# Exploring a minibinder for a FLYWCH-type domain-containing protein

The target is a FLYWCH-type domain-containing protein from Macrosiphum euphorbiae.

Target sequence: MEVIKSNKGGNKICWRGYTYIMKHQGRKRLTWRCTKERSLKCRGTMYTDLQIGHPQIGKVHSHIADKHEVNAIKCIYKLKEAAKQTKTNPAEIYAENVKTLDAQSQA

Starting binder sequence: SDEFEDIMLKIFFASVLNLYRKKVNGEKVTEKERDEAYKKVLKEIGGLSKEKQESIKKTLKIVIKLLDDKEEDLKKFFKKLLN

Here is the predicted structure of the unmutated complex.
Amino acid sequence: MEVIKSNKGGNKICWRGYTYIMKHQGRKRLTWRCTKERSLKCRGTMYTDLQIGHPQIGKVHSHIADKHEVNAIKCIYKLKEAAKQTKTNPAEIYAENVKTLDAQSQA
Amino acid sequence: SDEFEDIMLKIFFASVLNLYRKKVNGEKVTEKERDEAYKKVLKEIGGLSKEKQESIKKTLKIVIKLLDDKEEDLKKFFKKLLN
Repeated sequence: MEVIKSNKGGNKICWRGYTYIMKHQGRKRLTWRCTKERSLKCRGTMYTDLQIGHPQIGKVHSHIADKHEVNAIKCIYKLKEAAKQTKTNPAEIYAENVKTLDAQSQA
Repeated sequence: SDEFEDIMLKIFFASVLNLYRKKVNGEKVTEKERDEAYKKVLKEIGGLSKEKQESIKKTLKIVIKLLDDKEEDLKKFFKKLLN
């Protein structure tokens, strides 16, 4: 599960080939709805705790998961966020973000 | 996190980030800089299994569709990788 910012500044969740935006804040949990609710009439949901952790599946989606679409969305977001740090050395930005990749390739 | 996602980030940050930052700042990107970035991306992709290479190509096609019209140079860079 990964959390990014939407264009309007709210949180968006990327999880298991779907993307979600906030639907409702309950007393002990958050409810998130599929970003394709309007375009595909998808009723898919998920839940997290108030700290946006411990993801749980909610209602089923009306469309198949697309890991490539979710990865494209995350990659574009991360590229644009890294570019806003234009005063930071690109080598330092690369080292911070590739740290996970190097550990995986060495394993 | 997904191993595929980490590979995509490595490609973007190692090769494309500096080109994109120059474009946003109104700076010119030399042919040498663009060619060096392209060679780095090809090296990273070429070191992967065929399955991962095909998955990267699928994601890049979607990236091209999601990029704004203002990012045409970046679209052209990724389109070249698909050929």

All structures and binding changes here are predicted and scored by computer, with no laboratory measurement.

## Candidate 1: S55L

What happens when S55L replaces a serine in the binder's third helix with leucine?

Prediction: S55L is inferior to the starting design by the score. Leucine rests against target H68, which serine only grazes, but binder T59 loses its hydrogen bond to H68 and its contact with target N71. The larger side chain may disturb a useful polar arrangement. The starting design remains the current lead.

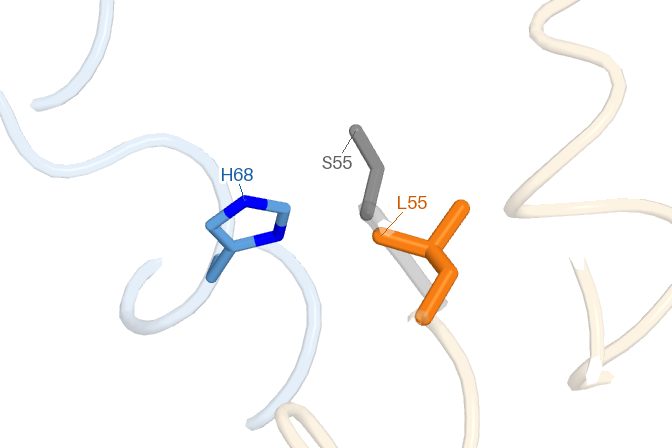
S55L beside target H68, with the old side chain gray, the new one orange and the target blue. Each close-up shows one of several predicted models, with close polar atoms joined by dashes; the description keeps to bonds found in a majority of the models.

## Candidate 2: V63L

How does the slightly larger side chain of V63L fare in helix 3?

Prediction: The candidate is predicted to bind about as well as the current lead, which is retained. Valine touches target A72 and I76, while leucine keeps only I76. Both are hydrophobic, which probably explains why either suits this nonpolar patch.

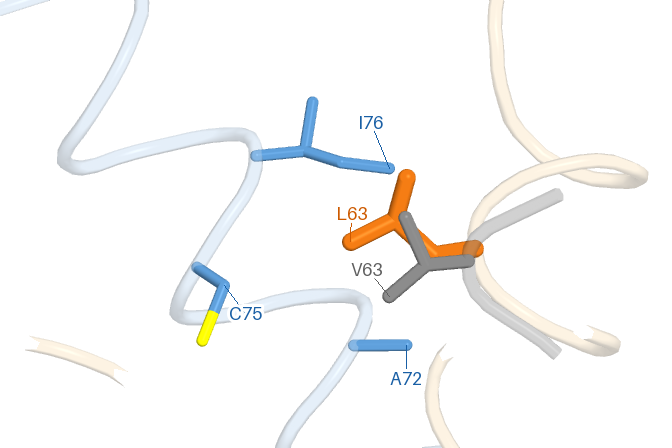
V63L with target A72, C75 and I76.

## Candidate 3: L66H

What does L66H do near the end of helix 3?

Prediction: L66H is predicted to bind worse and is dropped. Leucine lies against target I73 and I76, whereas histidine holds only I73. A polar ring is probably a poorer partner for these isoleucines, whose side chains cannot form hydrogen bonds.

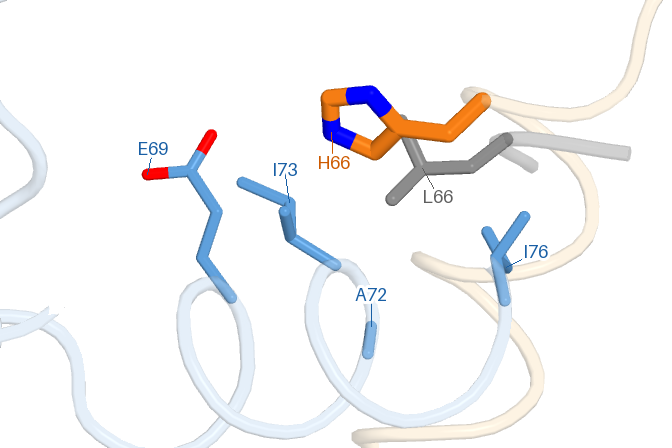
L66H with target E69, A72, I73 and I76.

## Candidate 4: Y20W

Does it matter if Y20W enlarges an aromatic side chain in helix 1?

Prediction: The score is essentially unchanged, so tyrosine stays. It contacts target K80 and A83, while tryptophan contacts L79 and A83 and the binder shifts its position. The larger ring seems to be accommodated by trading one neighbor for another.

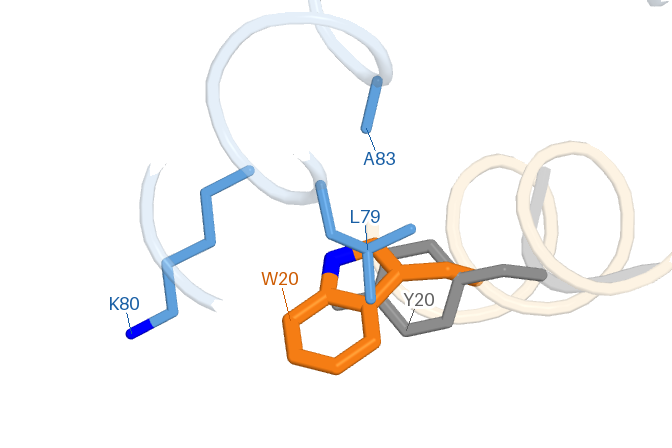
Y20W with target L79, K80 and A83.

## Candidate 5: E5V/F13L/L17A

What follows when E5V/F13L/L17A removes a charge and shrinks two hydrophobic side chains in helix 1?

Prediction: The candidate is roughly level with the current lead and is not adopted. Binder E5's salt bridges to target K74 and K78 give way to valine contacts with those lysines and N71. Binder F13 touches target K78, L79, A82 and N97, whereas leucine reaches A82 and I93. Alanine at 17 gives up most of leucine's contact with target L79, A82, A83 and I93. The contacts do not explain why these losses cost so little.

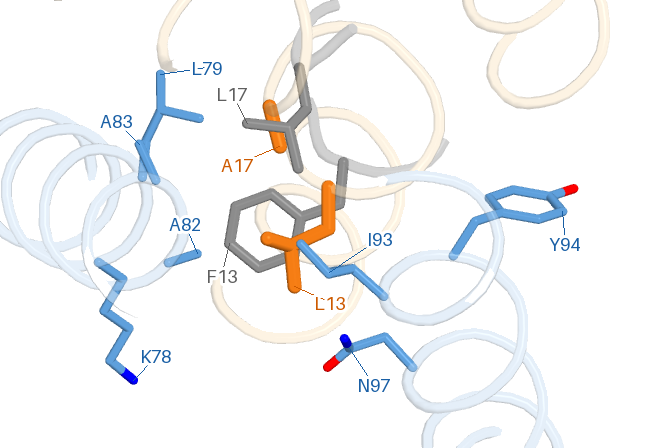
F13L/L17A with target K78, L79, A82, A83, I93 and N97.

## Candidate 6: F13A/N25T/T59R

How does F13A/N25T/T59R, spanning helices 1 and 3, compare?

Prediction: It is far inferior by the score and is discarded. The binder cannot be placed reliably, so its new contacts are unknown. F13A removes the ring that lies against target L79 and A82. T59R puts a long, charged side chain where threonine hydrogen-bonds to target H68. Either could matter more than replacing binder N25, which only brushes target T86, but none is tested alone.

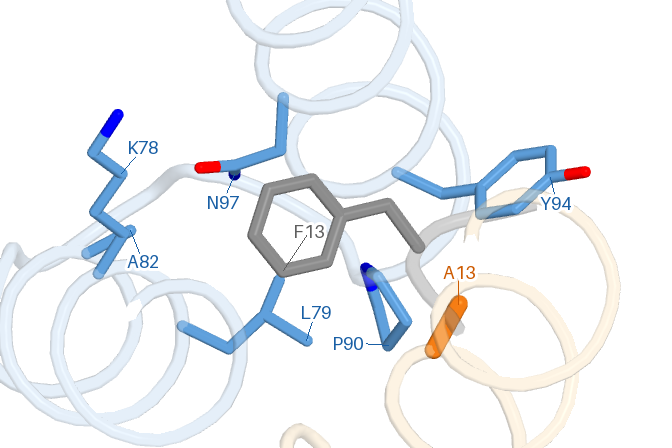
F13A with target K78, L79, A82, Y94 and N97.

## Candidate 7: K10Y/I62Q/V63F

What comes of introducing two rings and an amide with K10Y/I62Q/V63F?

Prediction: Predicted binding is about the same, and the current lead stands. In helix 1, tyrosine keeps lysine's contact with target L101 and adds Y94 and V98. In helix 3, glutamine at 62 retains target H68 and E69 but loses A72, while phenylalanine at 63 keeps I76 and exchanges A72 for C75. Gains and losses may cancel, and there appears to be room for a ring at 63 in this combination.

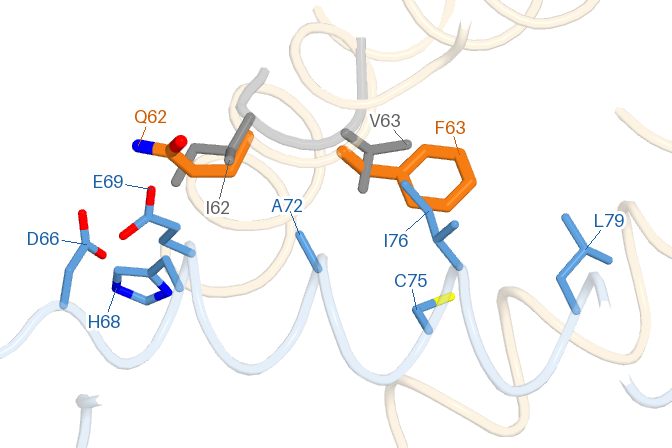
I62Q/V63F with target H68, E69, A72, C75 and I76.

## Candidate 8: Y20F

What is the effect of Y20F, which removes a hydroxyl group in helix 1?

Prediction: Y20F makes little difference to the score and is not kept. Phenylalanine still meets target A83 but no longer K80. Together with Y20W, this suggests that the tyrosine hydroxyl is dispensable.

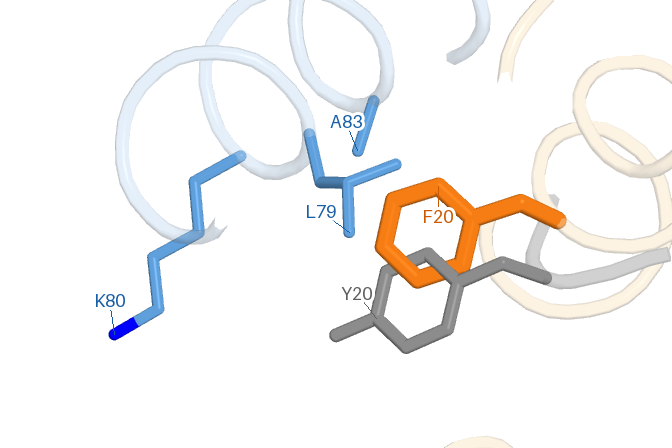
Y20F with target L79, K80 and A83.

## Candidate 9: I7L/F13Y/V63E

Where does I7L/F13Y/V63E stand against the current lead?

Prediction: It is predicted to bind far worse and is set aside. No dependable arrangement of the complex emerges. Binder I7 has no consistent target contact to lose, while F13Y adds a hydroxyl to a ring in the interface. V63E brings a charge to the position facing target A72 and I76. Burying a charge without a partner is costly, making V63E a plausible cause, though this combination cannot isolate it.

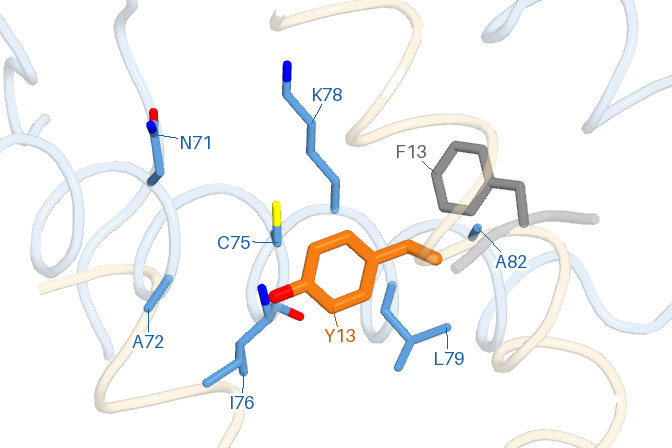
F13Y, overlaid on the earlier design's pose, with target C75, K78, L79 and A82.

## Candidate 10: R21S/T59Y/L74F

How does the binder respond to R21S/T59Y/L74F, in helices 1, 3 and 4?

Prediction: By the score this candidate is far inferior, and it is not retained. Its position on the target is too uncertain to read contacts. In the current lead, binder R21 touches target A83, T86 and P90, binder T59 sits among H68, N71 and A72, and binder L74 hardly reaches L79. As in candidate 6, a bulky residue at 59 may crowd the interface, but the other mutations could also be responsible.

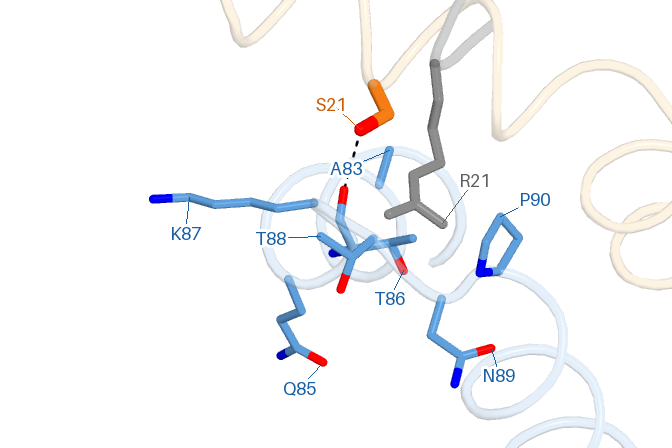
R21S with target A83, T86, K87, T88 and P90.

## Candidate 11: Y38K/V63I/E71D

What does Y38K/V63I/E71D bring to helix 2, helix 3 and the following loop?

Prediction: It is superior by the score and becomes the current lead, carrying all three mutations forward. Neither residue at binder position 38 steadily touches the target. Isoleucine at 63 meets target A72 and I76, as valine does, and the shorter aspartate at 71 preserves the salt bridge to target K80. These unchanged partners leave the gain unexplained.

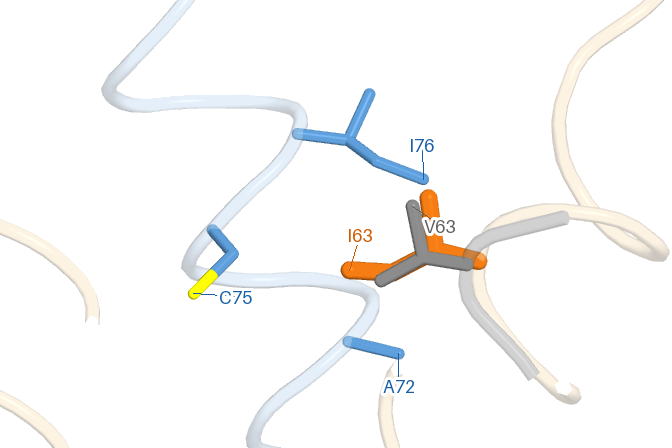
V63I with target A72, C75 and I76.

## Candidate 12: I63V

What if I63V restores valine while binder K38 and D71 remain?

Prediction: The two designs are about equal by the score, and the current lead keeps I63. Both side chains contact target A72 and I76. Isoleucine's extra carbon therefore seems to add little, pointing toward Y38K, E71D or their combination as the source of the previous gain.

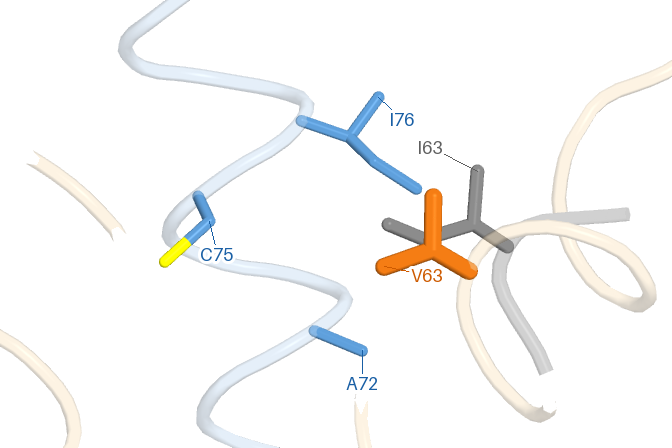
I63V with target A72, C75 and I76.

## Candidate 13: E5D

Does shortening an acidic side chain in helix 1 with E5D change anything?

Prediction: Computed binding hardly moves, so E5 stays. Glutamate forms salt bridges with target K74 and K78, while aspartate reaches only K74. Both sit near the similarly charged target E2. Consistent with candidate 5, the bridge to K78 appears unnecessary.

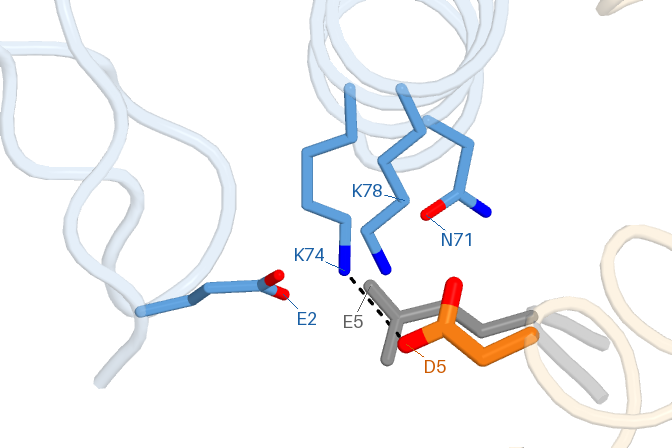
E5D, with the old binder overlaid on the new pose, beside target E2, N71, K74 and K78.

## Candidate 14: D2S/L17F/I63A

What results from D2S/L17F/I63A, which adds bulk at 17 and removes it at 63?

Prediction: The candidate is predicted to bind worse, leaving the current lead in place. Binder position 2 has no lasting target contact either way. Phenylalanine at 17 keeps leucine's partners and adds target P90, while alanine at 63 retains target I76 but loses A72. Alanine may underfill that patch, or the ring may fit awkwardly despite its added contact.

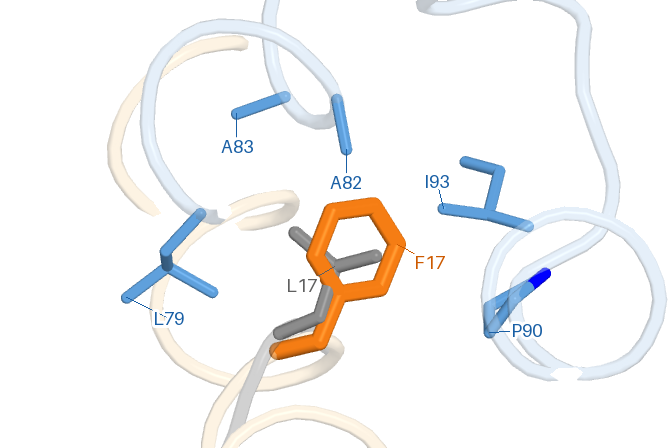
L17F with target L79, A82, A83, P90 and I93.

## Candidate 15: L9F/I63V/L66Q

How does L9F/I63V/L66Q fare across helices 1 and 3?

Prediction: It is inferior by the score and is not carried forward. Binder L9 touches target K78, but phenylalanine finds no steady partner. Binder L66 rests on target I76, whereas glutamine only skims that area. Valine at 63 keeps target A72 and I76 and adds C75. Since I63V alone is neutral, the leucine replacements are the likelier causes, and L66Q echoes the polar substitution in candidate 3.

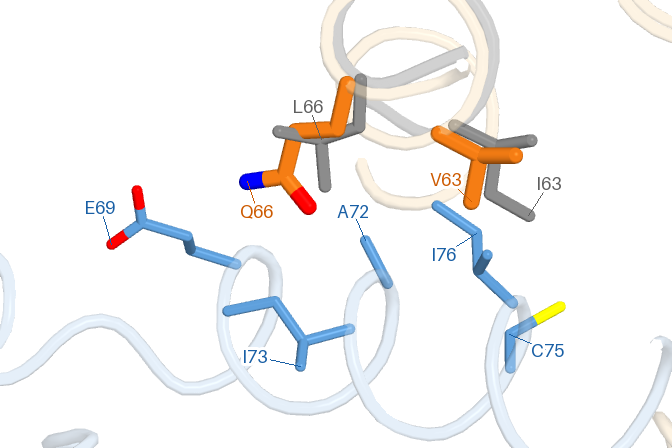
I63V/L66Q with target E69, A72, I73, C75 and I76.

## Candidate 16: L9Y/L17F/R21L

What happens when L9Y/L17F/R21L reshapes the target-facing side of helix 1?

Prediction: This combination is predicted to bind worse, and the current lead holds. Tyrosine at 9 loses target K78 and only grazes N97. Phenylalanine at 17 keeps leucine's partners. At 21, arginine's hydrogen bond to the target T88 backbone and its contact with I93 give way to leucine contacts with A83, T86 and P90. The lost bond may matter, as may either ring, but their effects are not separated.

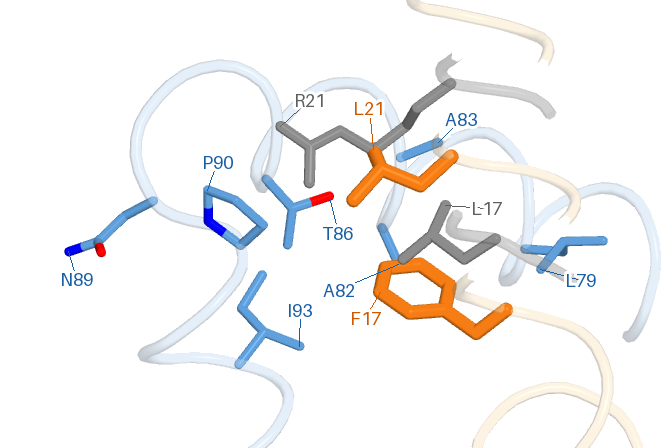
L17F/R21L with target L79, A82, A83, T86, P90 and I93.

## Candidate 17: I63K

What does a positive charge, introduced by I63K, do in helix 3?

Prediction: I63K is far inferior by the score and is rejected. Isoleucine covers target A72 and I76, while the lysine variant has no trustworthy placement. These nonpolar neighbors probably cannot compensate for stripping water from lysine's charged tip.

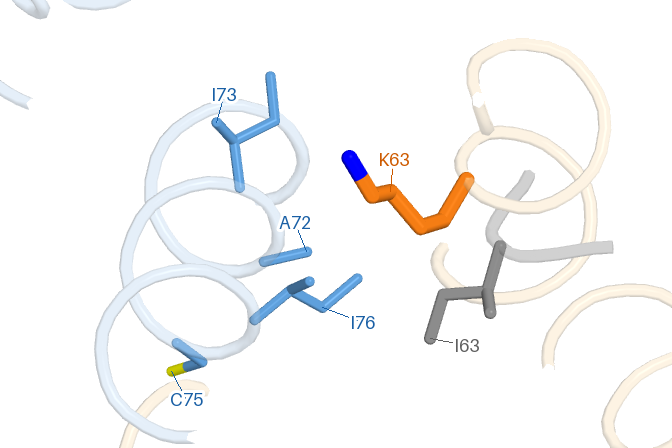
I63K with target A72, I73, C75 and I76.

## Candidate 18: I63D

How does a negative charge at the same position, I63D, compare with the current lead?

Prediction: I63D is predicted to bind far worse, so isoleucine stays. Again the complex is too uncertain to assign contacts. With both charges disfavored and several hydrophobic residues tolerated, the patch at target A72 and I76 appears to need a nonpolar partner. This also strengthens the suspicion of V63E in candidate 9.

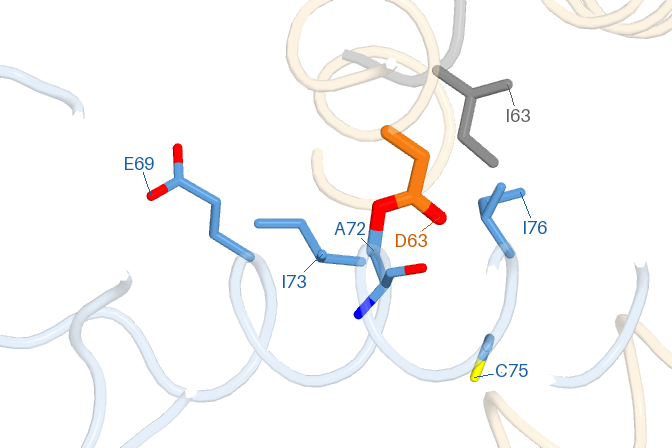
I63D with target E69, A72, I73, C75 and I76.

## Candidate 19: F4L

What follows when F4L replaces a ring near the start of helix 1?

Prediction: F4L is predicted to bind better and becomes the current lead. Phenylalanine lies against target N71, while leucine only brushes H68 and N71. Elsewhere, binder L9 gains contact with target C75, binder F12 with L79, and binder L66 with I73. The smaller side chain may let both helices settle against the target, although these contacts also appear in candidates that bring no gain.

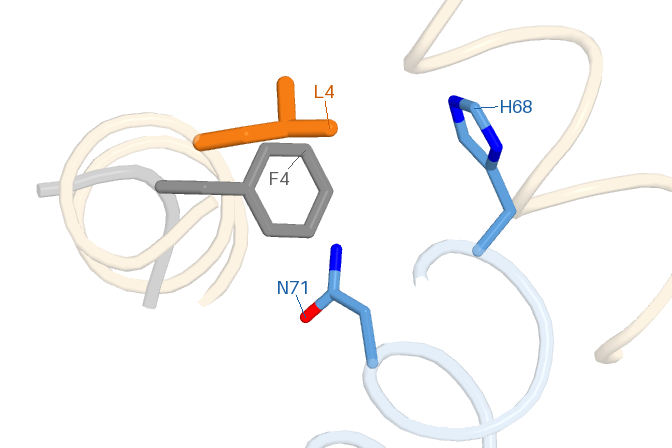
F4L with target H68 and N71.

## What this target wants from a binder

The best design is candidate 19, which carries F4L/Y38K/V63I/E71D. It is far superior to the starting design by the score, and its interface is predicted with confidence.

Final binder sequence: SDELEDIMLKIFFASVLNLYRKKVNGEKVTEKERDEAKKKVLKEIGGLSKEKQESIKKTLKIIIKLLDDKDEDLKKFFKKLLN

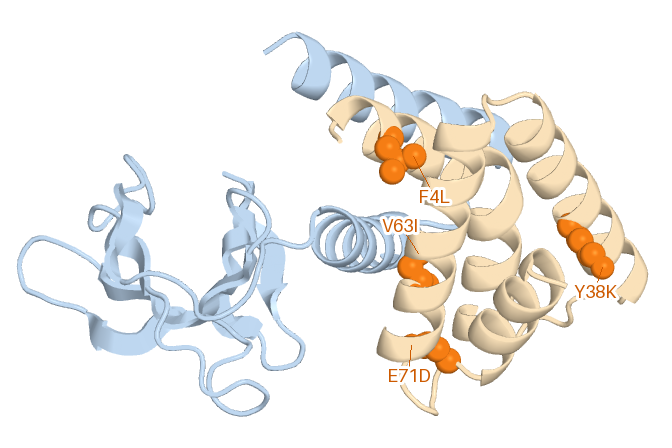
The whole final complex, with the target pale blue, the binder pale orange and side chains that differ from the start as orange spheres.

The predictions favor a largely hydrophobic face formed by binder helices 1 and 3. On helix 1, L9, F12, F13 and L17 cover a surface that includes target C75, L79, A82, I93 and L101. On helix 3 and the following loop, T59, I62, I63, L66 and L67 cover the region around target A72, I73 and I76.

The clearest preference is for a nonpolar side chain at binder position 63, where valine, isoleucine and leucine perform similarly and either charge is strongly disfavored. Leucine is favored over histidine at 66, and over phenylalanine at 4, even though it touches the target less there. Position 20 accepts tyrosine, phenylalanine or tryptophan.

Around this core, the final model has salt bridges from binder D71 to target K80, binder K10 to target D102, and binder E5 to target K74 and K78, though positions 5 and 10 tolerate the substitutions tried. The predictions support keeping binder K38 and D71 together, since their contributions are unresolved. More tentatively, because the evidence comes from combined mutations, they favor keeping R21 and avoiding bulky residues at 59, aromatic rings at 9 and 17, alanine at 63 and glutamine at 66.